The surface this antibody covers is made mostly of loops, where prolines, glycines and nonpolar side chains lie among several glutamates. It belongs to a bacterial cupin type-2 domain-containing protein, and the binder is an Fv, a pair of heavy-chain and light-chain variable domains. All complexes here are modeled, so structures and binding outcomes alike are predictions, not measurements.

Target sequence: MPNILRATDRPTDAPRTIKFEGGHYGADVSFFAVVSDPGKRVGLHVHPYTEIWMVQEGMVRFRAGEEIVEAEPGDIMIVEPETAHGFENIGDGVLKMMCIHDAPGITQTFLDPDDA

Starting design: VH: EVQLQESGPSLVKPSQTLSLTCSVTGDTKSVNSVSWIRKFPGNKLEYMGYILDSGDTYYHPSLKSRISITRDTSKNQYYLQLNSVTTEDTATYYCASHAYAVWGAGTTVTVSS VL: DIVLTQSPATLSVTPGDSVSLSCRASQSVSFALHWYQQKSHESPRLLIKYGSTSLSGIPSRFSGSGSGTDFTLSINSVETEDFGMYFCQQLDSLPYTFGGGTKLEIK

Numbering runs sequentially along each chain, without an antibody scheme. At the outset, the heavy chain meets the target around Val46, Pro48, Pro81, Glu82 and Leu111. The light chain covers target Glu21, Gly23, His24, Pro48, Tyr49, Ala103 to Gly105, and Thr109. Each step alters the baseline, the best design so far, and is compared with it.

The first step is light-chain S30R, and by the model's reckoning the variant is a weaker binder than the baseline. Ser30, in CDR-L1, hydrogen-bonds to target Glu21. Arginine might seem a natural partner for that carboxylate, but it cannot be placed reliably. Its length may be the trouble, and serine stays.

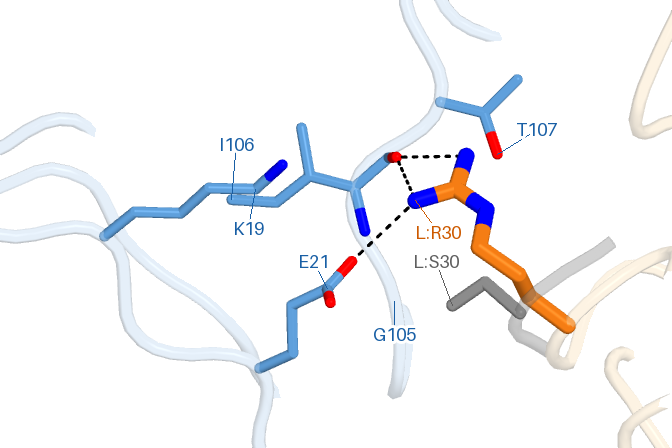
Light-chain S30R near target Lys19, Glu21 and Ile106, with the old side chain gray, the new one orange and target residues blue. In every panel, a dashed line is a polar contact in that particular model; the text goes by what most predictions agree on, which may be fewer bonds.

When light-chain S30N and Y50F are introduced together, the predicted complex is tighter. Asn30, short and polar, keeps the hydrogen bond to target Glu21. In CDR-L2, Phe50 lies against target Pro48, Tyr49, Ala103 and Pro104 just as tyrosine does, suggesting that this largely nonpolar patch has no need of the hydroxyl. Either swap could supply the gain, and both enter the baseline.

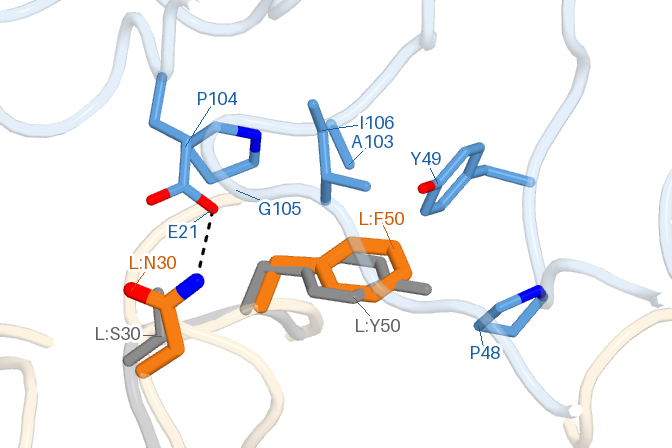
Light-chain S30N and Y50F with target Glu21, Pro48, Tyr49, Ala103 and Pro104.

With heavy-chain N32R, the binder is expected to grip the target far worse. In the baseline, Asn32 of CDR-H1 hydrogen-bonds to target Glu80 and the backbone of Pro81, whereas the variant has no dependable pose. A compact amide probably fits a spacing that the long arginine cannot match, despite its complementary charge. Asparagine remains.

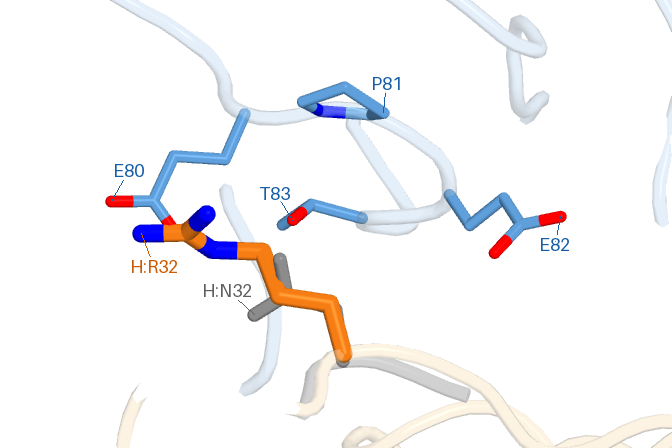
Heavy-chain N32R, laid onto the earlier pose, beside target Glu80 to Thr83.

Between the baseline and the light-chain F31N variant, the better predicted binder is the baseline, by a wide margin. The CDR-L1 phenylalanine rests on target Gly23, His24, Pro104 and Gly105, and with asparagine the binding geometry becomes uncertain. Glycines leave backbone accessible to a flat ring, which a small polar group likely cannot replace. The ring is kept.

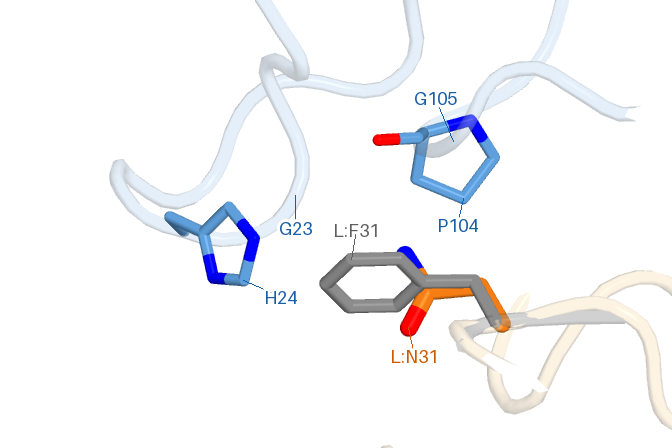
Light-chain F31N, overlaid on the earlier pose, with target Gly23, His24, Pro104 and Gly105.

Next comes heavy-chain S33M, which the model reckons a stronger binder than the baseline. Ser33 in CDR-H1 both touches and hydrogen-bonds to target Glu82. Methionine gives up the bond but keeps the packing, and its longer, flexible side chain may cover the glutamate's methylene groups better. The swap is carried forward.

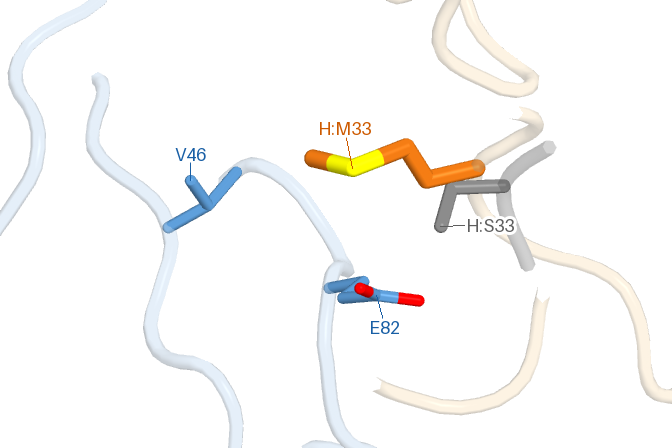
Heavy-chain S33M beside target Val46 and Glu82.

When heavy-chain D56E is introduced, the modeled complex is much weaker. Asp56 in CDR-H2 sits against target Leu111. Glutamate carries the same charge one methylene farther out, perhaps into unsuitable surroundings, but there is no trustworthy pose to explain so large a loss. The baseline stands.

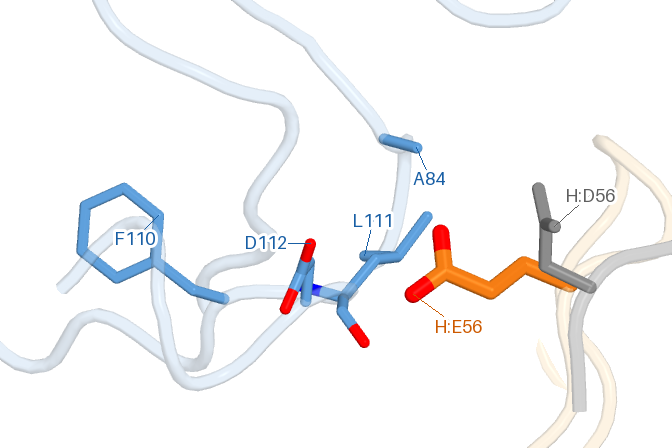
Heavy-chain D56E, placed on the earlier pose, near target Phe110, Leu111 and Asp112.

With heavy-chain L52F and light-chain F50L, the predicted grip is far worse. Heavy-chain Leu52 normally contacts target Val46 and Leu111, while light-chain Phe50 covers the patch around target Pro48 and Pro104. Neither replacement can be positioned with confidence. Crowding at the first site or loss of the ring at the second could be responsible, and both swaps are dropped.

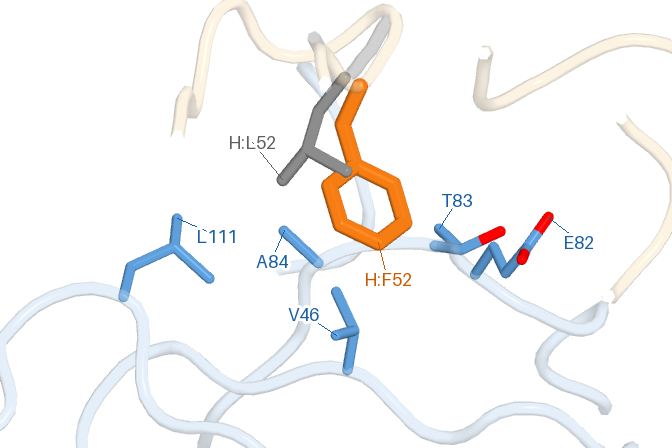
Heavy-chain L52F, superimposed on the earlier pose, with target Val46, Ala84 and Leu111.

Of the baseline and a variant carrying heavy-chain D53R and D56Y with light-chain D92E, the better computed binder is the variant. Heavy-chain Tyr56 still packs against target Leu111 and adds a hydrogen bond to its backbone. Heavy-chain Arg53, like the aspartate before it, only grazes target Glu66, and light-chain Glu92 brushes target Ile106 as well as Thr107. An aromatic ring is a plausible partner for leucine, but the effects cannot be separated. All three swaps join the baseline.

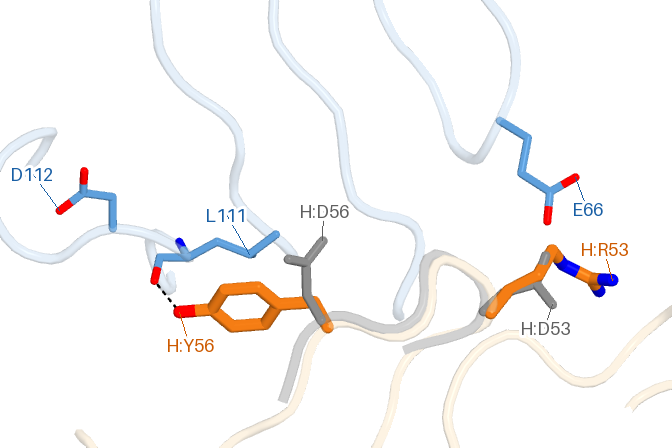
Heavy-chain D56Y and D53R with target Glu66, Leu111 and Asp112.

Heavy-chain Y100P with light-chain F50W gives, by the model's reckoning, a much weaker binder. Light-chain Trp50 touches the same four target residues as phenylalanine, while Pro100 in CDR-H3 loses tyrosine's faint contact with target Glu82. Elsewhere, heavy-chain Asn32 and Tyr56 lose their hydrogen bonds to target Glu80 and Leu111, and heavy-chain Ala99 shifts from target Pro48 to Pro81. A larger ring or a constrained loop may be displacing the binder. Neither swap is kept.

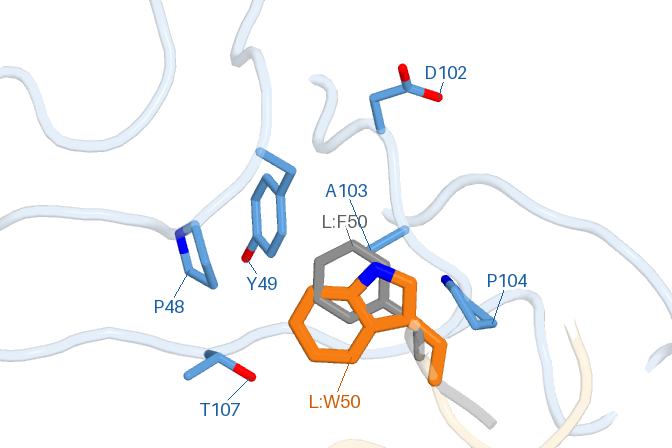
Light-chain F50W among target Pro48, Tyr49, Ala103 and Pro104.

When heavy-chain S54E is introduced, the computed complex is tighter. Ser54 in CDR-H2 has no consistent partner, but glutamate reaches target Gly65 and hydrogen-bonds to the backbone of Ala84. Meanwhile, heavy-chain Tyr56 trades its hydrogen bond to target Leu111 for packing against Leu44. The extra reach appears to supply a new anchor, and the swap enters the baseline.

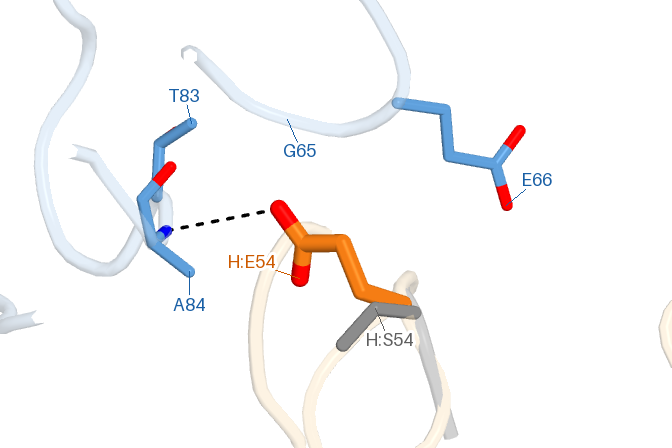
Heavy-chain S54E near target Gly65, Glu66, Thr83 and Ala84.

With heavy-chain H98T and light-chain S52W and L55M, the binder is predicted to grip about the same. Light-chain Trp52 gains contacts that serine lacks, lying on target Gly23 and Pro104 and hydrogen-bonding to Asp28. Light-chain position 55 stays out of steady contact. However, heavy-chain position 98 loses its backbone hydrogen bond to target Glu82, and heavy-chain Ala99 leaves target Pro48. Gains and losses may cancel, and the baseline is unchanged.

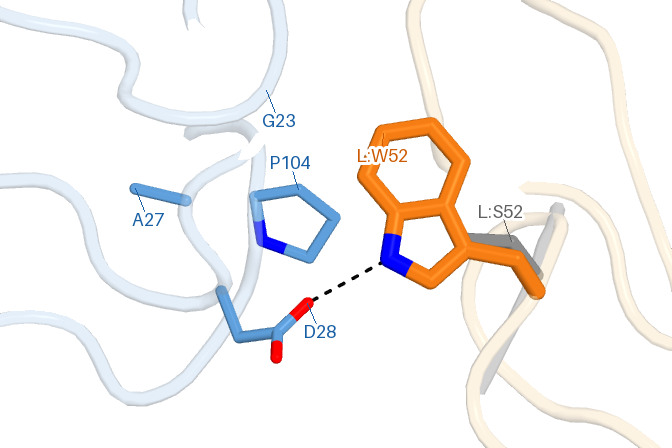
Light-chain S52W with target Gly23, Ala27, Asp28 and Pro104.

Between the baseline and a variant with heavy-chain E54D and A99G plus light-chain F50Y, the better predicted binder is the baseline, by far. The shorter heavy-chain Asp54 loses the bond to target Ala84 and merely skims that region. Heavy-chain Gly99 keeps its backbone bond to target Glu82 but has no methyl group to set against Pro48. Light-chain Tyr50 retains the ring's contacts. Lost reach and lost packing are both plausible causes, and none of the swaps is adopted.

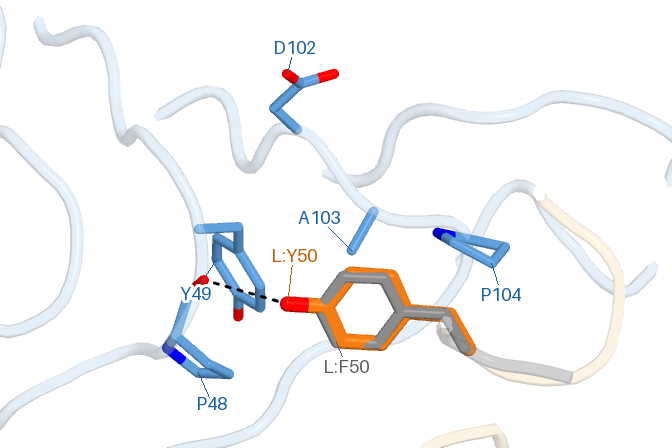
Light-chain F50Y beside target Pro48, Tyr49, Ala103 and Pro104.

Heavy-chain Y100R with light-chain S52W is, in the model's estimate, about as good a binder as the baseline. The tryptophan again engages target Gly23, Asp28 and Pro104, while the arginine loses tyrosine's glancing contact with target Glu82. Heavy-chain His98 loses its backbone bond to that glutamate, and heavy-chain Ala99 packs against target Pro81 and Glu82 instead of Pro48. The pair is set aside.

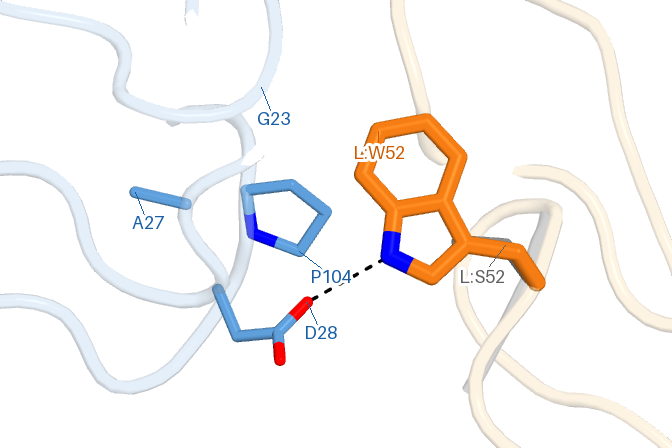
Light-chain S52W near target Gly23, Asp28 and Pro104.

When light-chain S52W is introduced alone, the modeled complex is essentially no tighter or weaker. The same three target contacts appear, this time without losses elsewhere, so they do not explain the outcome. This also weakens the idea that other swaps were masking a benefit from tryptophan. Serine stays.

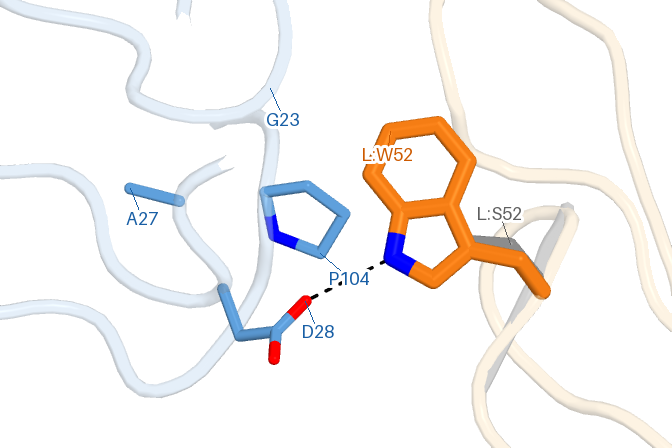
Light-chain S52W alongside target Gly23, Ala27, Asp28 and Pro104.

With heavy-chain L52F, Y56G and Y100W, the expected grip is far worse. Phe52 still contacts target Val46 and Leu111, but Gly56 gives up the packing against target Leu44 and Leu111, and Trp100 only brushes target Pro48 and Glu82. Heavy-chain Glu54 loses its bond to target Ala84, although light-chain Leu91 gains contact with target Pro48. Removing the ring at heavy-chain position 56 may contribute, but its share is unknown. The swaps are discarded.

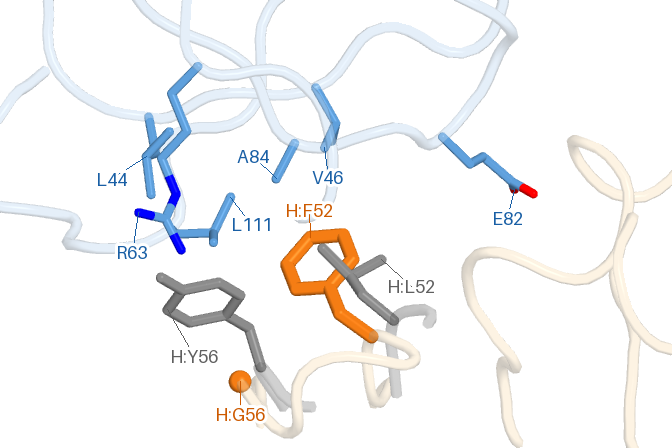
Heavy-chain L52F and Y56G with target Leu44, Val46, Ala84 and Leu111.

The best design overall carries heavy-chain S33M, D53R, S54E and D56Y with light-chain S30N, Y50F and D92E. It is predicted to bind far better than the starting design, through a confidently modeled interface.

Final design: VH: EVQLQESGPSLVKPSQTLSLTCSVTGDTKSVNMVSWIRKFPGNKLEYMGYILREGYTYYHPSLKSRISITRDTSKNQYYLQLNSVTTEDTATYYCASHAYAVWGAGTTVTVSS VL: DIVLTQSPATLSVTPGDSVSLSCRASQSVNFALHWYQQKSHESPRLLIKFGSTSLSGIPSRFSGSGSGTDFTLSINSVETEDFGMYFCQQLESLPYTFGGGTKLEIK

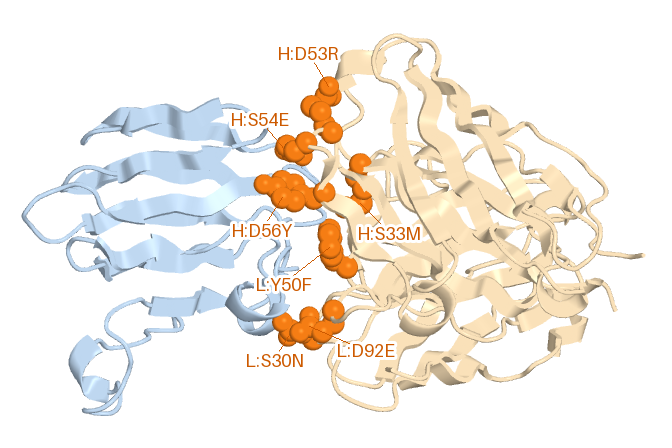
The final complex, with the target pale blue, the binder pale orange and side chains that differ from the start as orange spheres.

Around target Glu80 to Ala84, the predictions favor a compact amide at heavy-chain position 32, methionine at 33 and the reach of glutamate at 54. Heavy-chain His98 and Ala99 add backbone hydrogen bonds to target Glu82. Beside target Leu111, the favored heavy-chain residues are Leu52 and an aromatic Tyr56. On the light chain, the predictions favor phenylalanines at 31 and 50 over the glycines and prolines around target Pro104, and a short polar residue at 30 for target Glu21. Light-chain Leu94 and Tyr96 meet target Thr109, though no step tests them.

The predictions argue against arginine at light-chain 30 or heavy-chain 32, asparagine at light-chain 31 and glutamate at heavy-chain 56. Less certainly, because the swaps come in groups, they disfavor leucine or tryptophan at light-chain 50 and, on the heavy chain, phenylalanine at 52, proline at 100, or smaller residues at 54, 56 and 99. On this surface, a side chain's length and shape appear to matter more than opposite charge or added contact alone.